Interviewer: The target is a DUF1971 domain-containing protein from Methylibium sp.

Target sequence: MKRSSASEPSHSTPVFDQATLPAALRRERRTEPGVWGVIRMLEAQVQLSFMDPPQTKILSRGSPGLLLPDQPHLVEPIGAMRMQVEFYERLPKA

Starting antibody Fv: VH: EVQLEESGGGLVTPGGSLRLSCAASGYKYKNARMSWVRQTPEKRLEWVAFIRGSGNKKSYPDTVKGRFTISRDDAKNTLYLQMSSLQSEDTAMYYCTRRDPIDKMYWGRGTTLTVSS VL: QAVVTQESALTTSPGETVTLTCRSSTGAITDSNYINWVQEKPDHLFTGLIGALLYRQAGVPVRFSGSLIGGKAALTITGAQTEDEAIYFCALYYNYRWVFGGGTKLTVL

Structure prediction before any mutation:
């Protein structure tokens, strides 16, 4: 079984905390077509919610969230936290 | 520090062809989502071509589809726009742009195409 | 096809707050339209200001902010400066296509 060799993100956001997390990430949005996202926690936790199908995950350090292309989702901080989003042009390596 | 530099513009008669080039620098060009955007003499901005970092997805508006082809050479960090069947309405300043997901657009200084009899 | 509409011209003074708007003919602008704001200065110098998540990116002056309000996209300049005199374009994404607004000429007197 072969996987994509692309192990680095094509682009990353700044580190966000609960005050700087863009409102757009707190509203339902979709990852751009052909783009994968990985939400990485640097400190504490957020809730990641998917809409189709509905599913909720708690993300923490060591437990990142995978965003599929065109997948509806939103993020809700659970108190103070720090997070960063990485973007990939291929399925990220686990 | 994304930097984009277009070249290859000039004067062409109607029906002619021309190839624009864009020398790109900056982090991970191989994955960059690149476009060509033109500004008409009336100062309107029009998107004319898009290519994904993988190169497997290209798109064009109907106004140029079939006449313009976007391509890339990742070894040379270069983006191209091949234009054919040029008409006076194609007269514009052509810009190479880069937009990584969720980010602002990065723009070159542009290169001028004039289509005139 | 979508038409993106902006004010043709606005005038402000140094220190004032001014808001530029961007409207889509297809309905309310959402986060899936990946709103972008671009500044044009003489001679043909285009600079991206605001990306799709509307956060202020490195290198952009703090006085610039983006928002989605009332189904429109907005660019707000809080405390305008004379160097902000420019043409401002918005761009919206529709299924692999980008559509630009007609641009707003901002005069700072």
């Amino acid at each position: 079984m072969k996987r994509s060799s692309a192990s680095e993100p094509s682009h990353s956001t700044p580190v966000f905390d609960q005050a700087t997390l863009p409102a757009a990430l707190r509203r339902e949005r979709r990852t751009e077509p052909g783009v994968w996202g990985v939400i990485r926690m640097l400190e504490a936790q957020v809730q990641l919610s998917f809409m189709d199908p509905p599913q909720t995950k708690i993300l923490s350090r060591g437990s990142p969230g995978l965003l599929l292309p065109d997948q509806p989702h939103l993020v809700e901080p659970i108190g103070a936290m720090r997070m960063q989003v990485e973007f990939y042009e291929r399925l990220p390596k686990a | 520090e994304v930097q984009l530099e277009e070249s290859g513009g000039g004067l062409v008669t109607p029906g002619g062809s021309l190839r624009l080039s864009c020398a790109a620098s900056g982090y991970k060009y191989k994955n960059a989502r690149m476009s060509w955007v033109r500004q008409t003499p009336e100062k309107r901005l029009e998107w004319v071509a898009f290519i994904r970092g993988s190169g497997n997805k290209k798109s064009y508006p109907d106004t140029v589809k079939g006449r313009f082809t976007i391509s890339r050479d990742d070894a040379k960090n270069t983006l191209y726009l091949q234009m054919s069947s040029l008409q006076s309405e194609d007269t514009a300043m052509y810009y190479c742009t880069r937009r990584d997901p969720i980010d602002k657009m990065y723009w070159g200084r542009g290169t001028t195409l004039t289509v005139s009899s | 096809q979508a038409v993106v509409t902006q004010e043709s011209a606005l005038t402000t003074s140094p220190g004032e707050t001014v808001t530029l708007t961007c409207r889509s003919s297809t309905g309310a602008i959402t986060d899936s339209n990946y709103i972008n704001w671009v500044q044009e200065k003489p001679d043909h110098l285009f600079t991206g200001l605001i990306g799709a998540l509307l956060y202020r990116q490195a290198g952009v002056p703090v006085r610039f902010s983006g928002s989605l309000i009332g189904g429109k996209a907005a660019l707000t300049i809080t405390g305008a400066q004379t160097e902000d005199e420019a043409i401002y374009f918005c761009a919206l994404y529709y299924n692999y296509r980008w559509v630009f607004g007609g641009g707003t000429k901002l005069t700072v007197l």

Designer: All structures and binding effects here are computed predictions, not laboratory measurements.

Interviewer: Numbering each chain sequentially, is it true that VH D100E with VH D103N would leave binding unaffected?

Designer: No, predicted binding drops sharply. Both CDR-H3 aspartates meet target H11, D100 by packing and D103 by a hydrogen bond. With one lengthened and the other neutralized, the mutant has no reliable placement, and neither swap can be singled out.

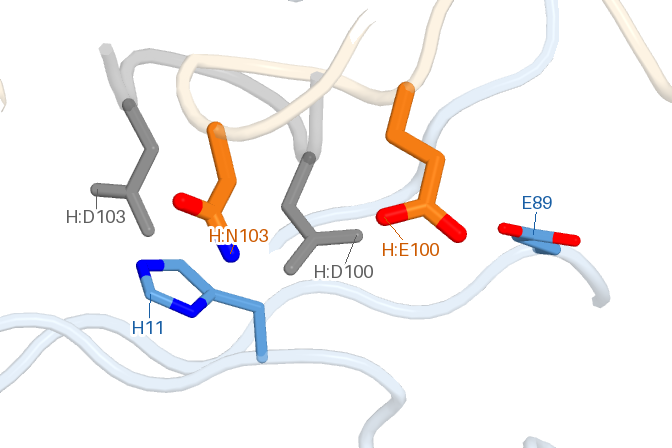
VH D100E and D103N near target H11 and E89, with old side chains gray, new ones orange and target residues blue. In every panel, a dashed line is a polar contact in that particular model; the description keeps to bonds found in a majority of the models.

Interviewer: Is VH R33N expected to increase affinity?

Designer: No, a large decrease is expected. In CDR-H1, R33 forms salt bridges with target E32 and E89 and hydrogen-bonds to the target's P33 backbone. Asparagine lacks both the charge and the reach, which may be why no convincing complex emerges.

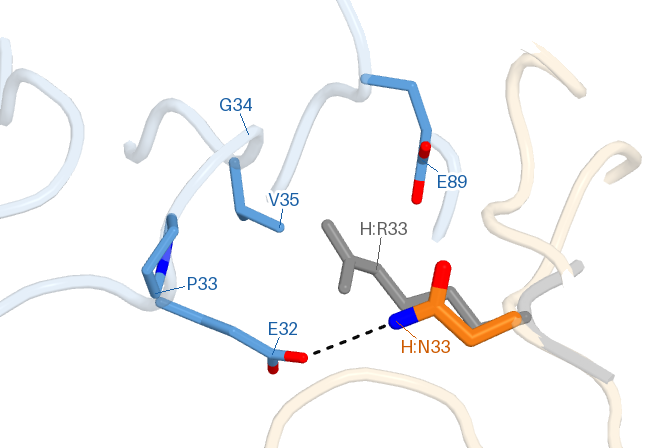
VH R33N with target E32, P33 and E89.

Interviewer: If VH N31L were the only change, would binding remain the same?

Designer: No, it is predicted to increase. This CDR-H1 asparagine rests against target S10, while leucine covers E8 too, plausibly adding nonpolar contact. VL Y93 also gains contact with target E32. This mutant becomes the parent sequence.

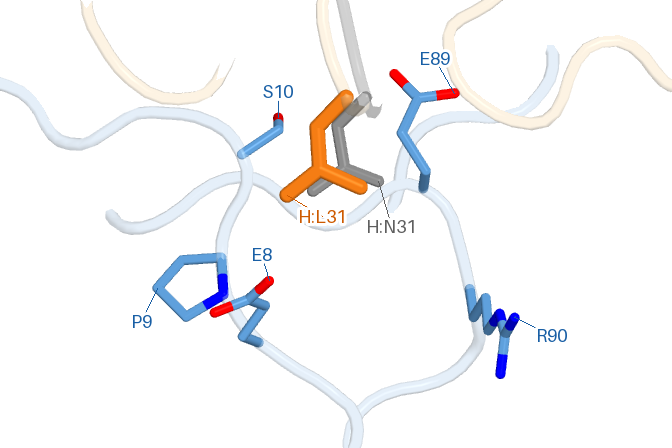
VH N31L with target E8, P9 and S10.

Interviewer: Would VL L53I leave binding unaffected?

Designer: No, modelled binding falls steeply. L53, in CDR-L2, nestles against target P22, A24, L25 and R29. Isoleucine is equally hydrophobic but branches nearer the backbone, and the docking becomes uncertain, suggesting that shape matters here.

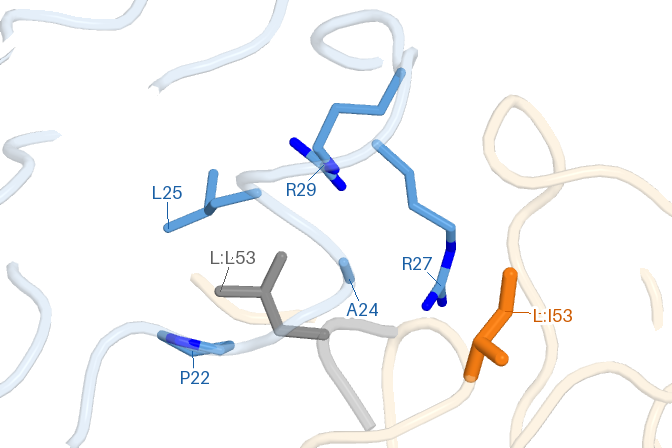
VL L53I laid onto the parent sequence's pose, with target P22, A24, L25 and R29.

Interviewer: Should we expect higher affinity from VL Y93K?

Designer: No, expect much lower affinity. The CDR-L3 tyrosine lies against target E32. Lysine makes a salt bridge there instead, while VL S32 loses its hydrogen bond to the target's R30 backbone. The new charge pair apparently cannot make up for what is lost.

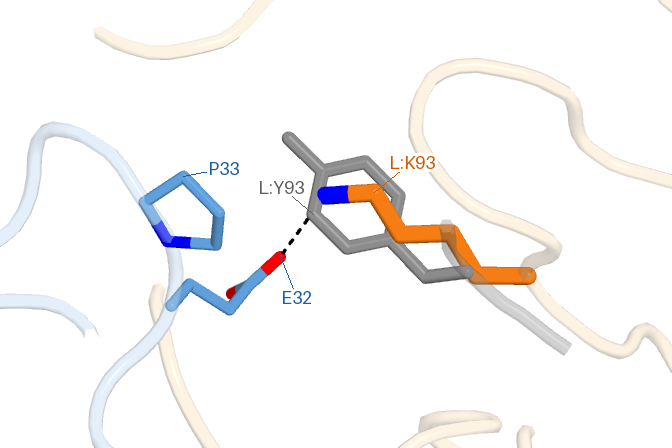
VL Y93K with target E32 and P33.

Interviewer: With VH K28Y alone, would binding stay the same?

Designer: No, the prediction is a large decrease. K28, in CDR-H1, pairs with the charge of target E8, hydrogen-bonds to the P9 backbone and touches S10. Uncharged tyrosine only grazes E8. Farther off, VL S32 loses its bond to target R30, and VL Y93 its contact with target E32.

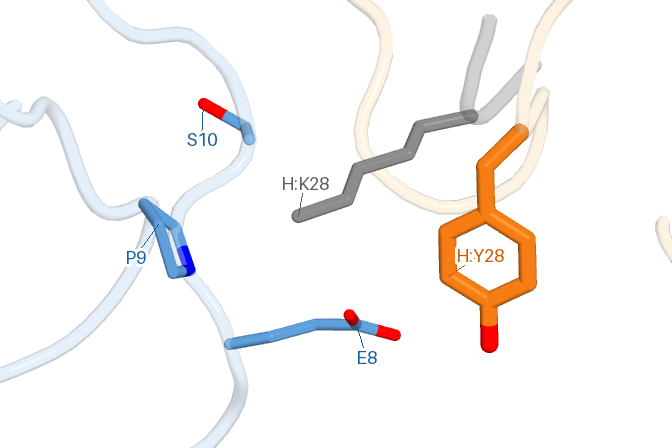
VH K28Y with target E8, P9 and S10.

Interviewer: Is it true that VH I102F with VL Y96V would leave binding unaffected?

Designer: No, computed binding drops sharply. I102 in CDR-H3 sits against target H11 and F87, and Y96 in CDR-L3 against target P33. The mutant finds no dependable pose. Crowding by phenylalanine or the loss of the tyrosine ring could each be responsible.

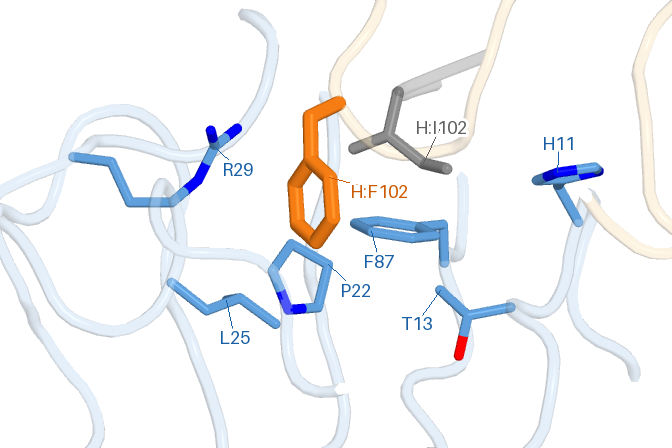
VH I102F with target H11, T13 and F87.

Interviewer: Is VL Y34F expected to increase affinity?

Designer: Yes, an increase is expected. This CDR-L1 tyrosine hydrogen-bonds to the backbone of target R30, T31 and E32. Phenylalanine gives up those bonds but keeps a ring against T31 and E32. Perhaps the hydroxyl costs more to bury than it repays, though the contacts alone don't explain the gain. The parent sequence now carries VH N31L and VL Y34F.

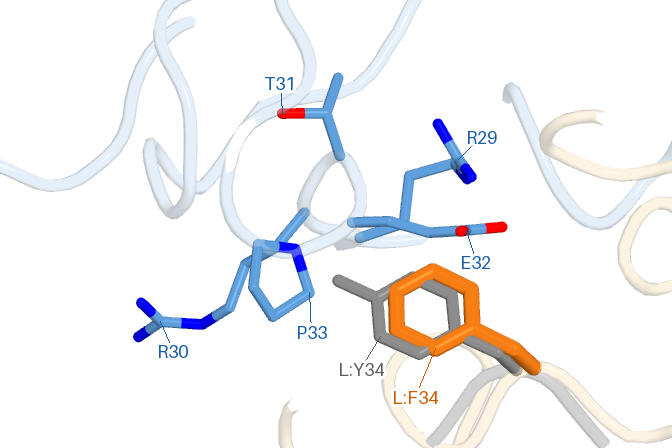
VL Y34F with target R30, T31 and E32.

Interviewer: If VL F34V and VL Y55V were the only differences, would binding hold?

Designer: No, it is predicted to fall heavily. F34 covers target T31 and E32, while Y55 in CDR-L2 lies across target P14, F16 and P22. Small valines probably leave gaps where the rings sit, but the complex is too uncertain to show which matters more.

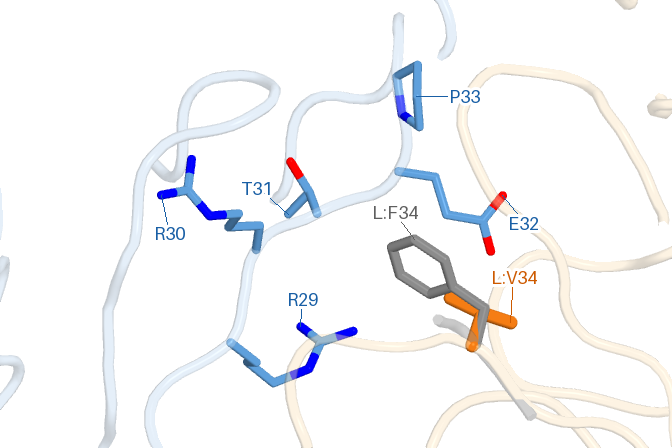
VL F34V laid onto the parent sequence's pose, with target T31, E32 and P33.

Interviewer: Would VH P101F leave binding unaffected?

Designer: No, predicted binding drops. The CDR-H3 proline fits against target V35 and F87. Phenylalanine keeps those contacts and reaches S10, H11 and E89, but VH K28, R33 and R52 lose hydrogen bonds to the target backbone. The extra bulk seems to displace its neighbors.

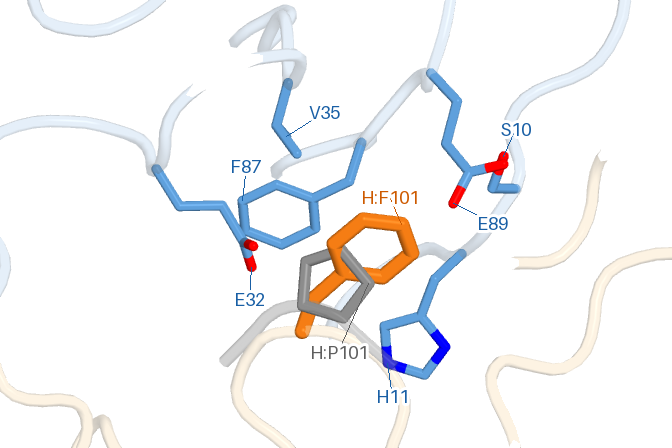
VH P101F with target S10, H11, V35, F87 and E89.

Interviewer: Are VH D103S and VL F34E together expected to raise affinity?

Designer: No, a large decrease is expected. D103 hydrogen-bonds to target H11, and F34 rests on target T31 and E32. No trustworthy pose results. Glutamate might repel target E32, and serine might fall short of H11, but their effects can't be separated.

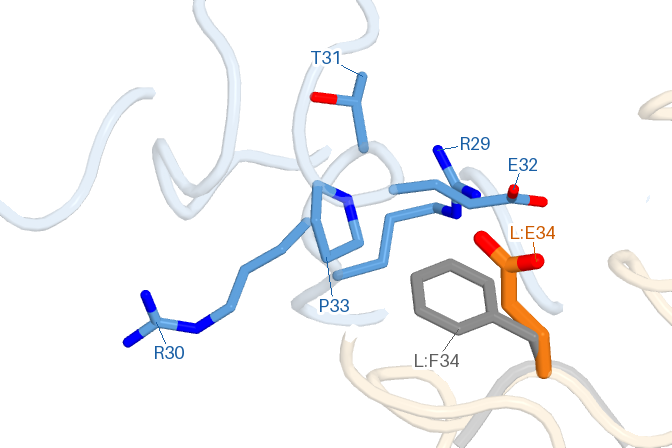
VL F34E laid onto the parent sequence's pose, with target R30, T31 and E32.

Interviewer: With just VL S32T and VL Y93N, would binding remain the same?

Designer: No, modelled binding decreases. In the parent sequence, S32 in CDR-L1 brushes target R29 and R30, and Y93 now leans on target P33. Neither replacement keeps a consistent contact. Losing the ring would fit the VL Y93K result, though threonine may contribute.

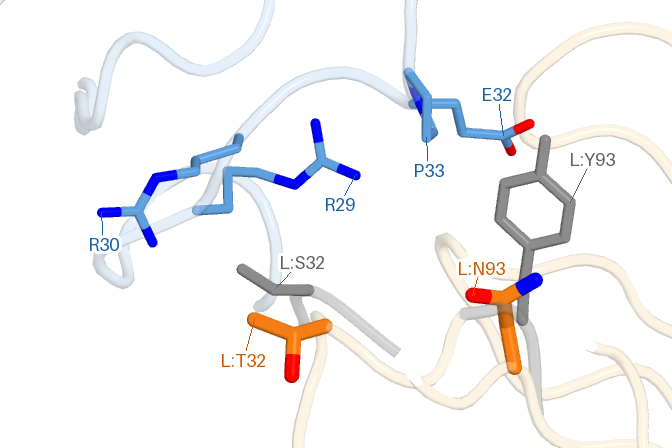
VL S32T and Y93N with target R29, R30, E32 and P33.

Interviewer: Is it true that VH R33H would leave binding unaffected?

Designer: No, predicted binding is far weaker. Histidine keeps neither arginine's salt bridges to target E32 and E89 nor its bond to the P33 backbone. VH L31 gains contact with target E89, but VH K28 loses its bond to target P9. Like asparagine, histidine is probably too short and insufficiently charged.

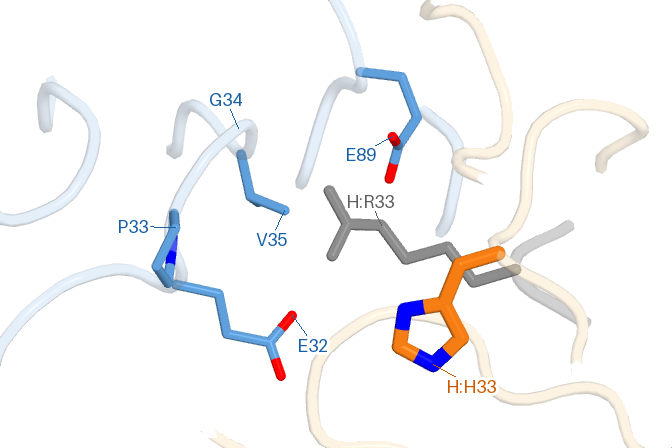
VH R33H with target E32, P33 and E89.

Interviewer: Is VH R99Q expected to improve affinity?

Designer: No, a steep decline is expected. R99 in CDR-H3 forms a salt bridge with target E32, whereas neutral glutamine makes no lasting contact. VH R33 also loses its links to target P33 and E89, and VH D103 its bond to target H11. CDR-H2 gains contacts with target E89, apparently too little to compensate.

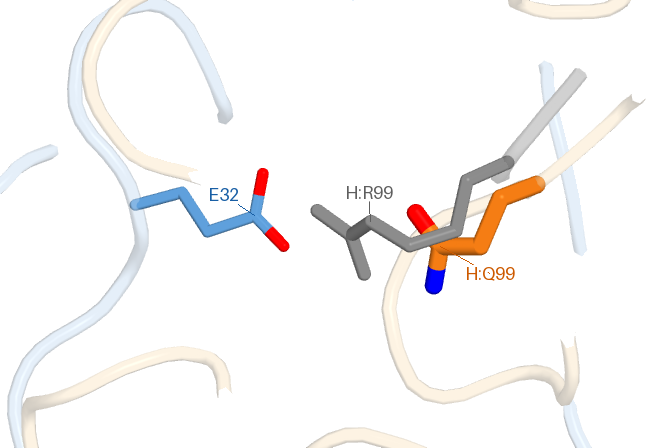
VH R99Q with target E32.

Interviewer: If VH D100S and VL L53F were the only changes, would binding stay the same?

Designer: No, computed binding falls sharply. D100 contacts target H11, and L53 contacts target P22, L25 and R29. The mutant cannot be placed reliably. A bulky ring may misfit the leucine's site, but the serine could also be responsible.

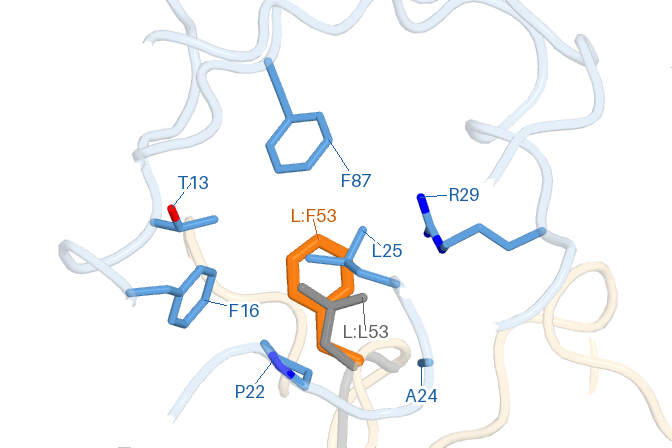
VL L53F with target P22, L25 and R29.

Interviewer: Would VL L53I leave binding unaffected now that the parent sequence has VL F34?

Designer: No, predicted binding again drops steeply. Leucine sits against target P22, L25 and R29, and isoleucine once more yields no credible complex. That strengthens the case for leucine's particular shape.

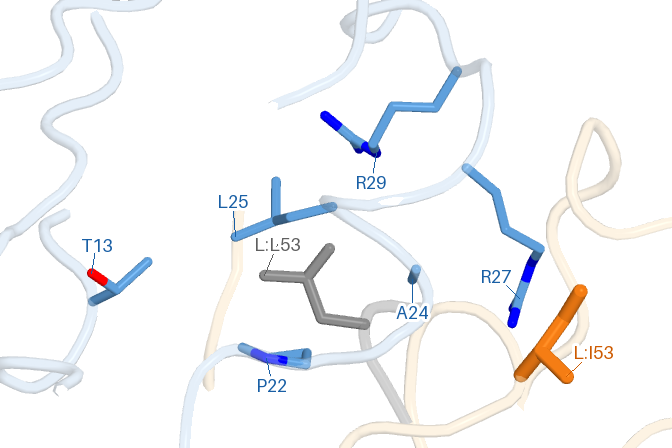
VL L53I laid onto the parent sequence's pose, with target P22, L25 and R29.

Interviewer: Are VH R52K and VH S54D together expected to increase affinity?

Designer: Yes, an increase is expected. In CDR-H2, lysine keeps arginine's salt bridge to target E89 and hydrogen bond to the G34 backbone, though not its bond to the E89 backbone. Neither serine nor aspartate at VH 54 steadily touches the target. VL F34 gains contact with target P33, while VH D103 loses its hydrogen bond to target H11. These shifts don't clearly explain the gain or credit either swap. Both are carried forward.

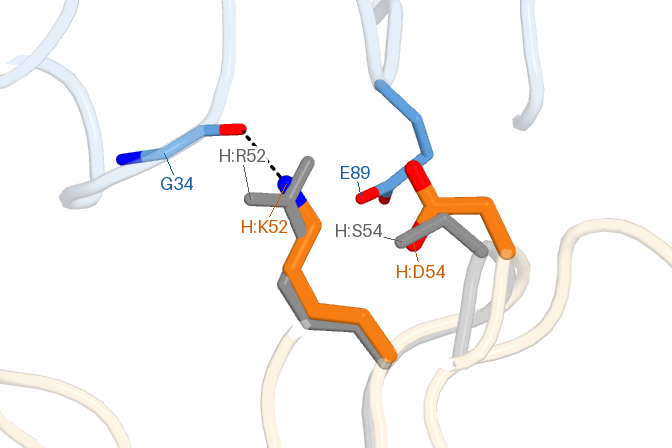
VH R52K and S54D with target G34 and E89.

Interviewer: Which design is best overall?

Designer: The one combining VH N31L, R52K and S54D with VL Y34F. It is predicted to bind far better than the start, with a confidently modelled interface.

Its sequence: VH: EVQLEESGGGLVTPGGSLRLSCAASGYKYKLARMSWVRQTPEKRLEWVAFIKGDGNKKSYPDTVKGRFTISRDDAKNTLYLQMSSLQSEDTAMYYCTRRDPIDKMYWGRGTTLTVSS VL: QAVVTQESALTTSPGETVTLTCRSSTGAITDSNFINWVQEKPDHLFTGLIGALLYRQAGVPVRFSGSLIGGKAALTITGAQTEDEAIYFCALYYNYRWVFGGGTKLTVL

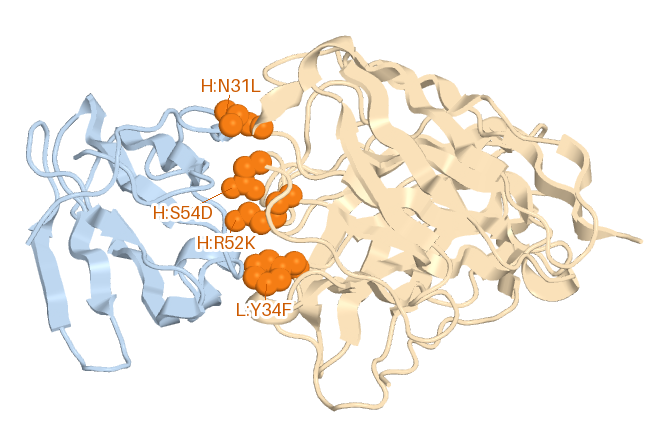
The final complex, with the target pale blue, the binder pale orange and side chains that differ from the start as orange spheres.

Interviewer: What does this target want from a binder?

Designer: The predictions favor long, positive side chains facing target E32 and E89: arginine at VH 33 and 99, with lysine or arginine at VH 52. Along target E8 to S10, they favor VH K28 and L31.

They also favor closely fitting nonpolar groups: VH P101 against target V35 and F87, VL L53 against target P22 and L25, and VL F34 and Y93 around target E32 and P33. VH D100, I102 and D103 around target H11, and the rings of VL Y55 and Y96, look worth keeping, though they change only in paired swaps.

They disfavor removing those positive charges, enlarging VH P101, altering the branching of VL L53, or trading the VL Y93 ring for a salt bridge. An added contact seems to help only when the surrounding fit survives.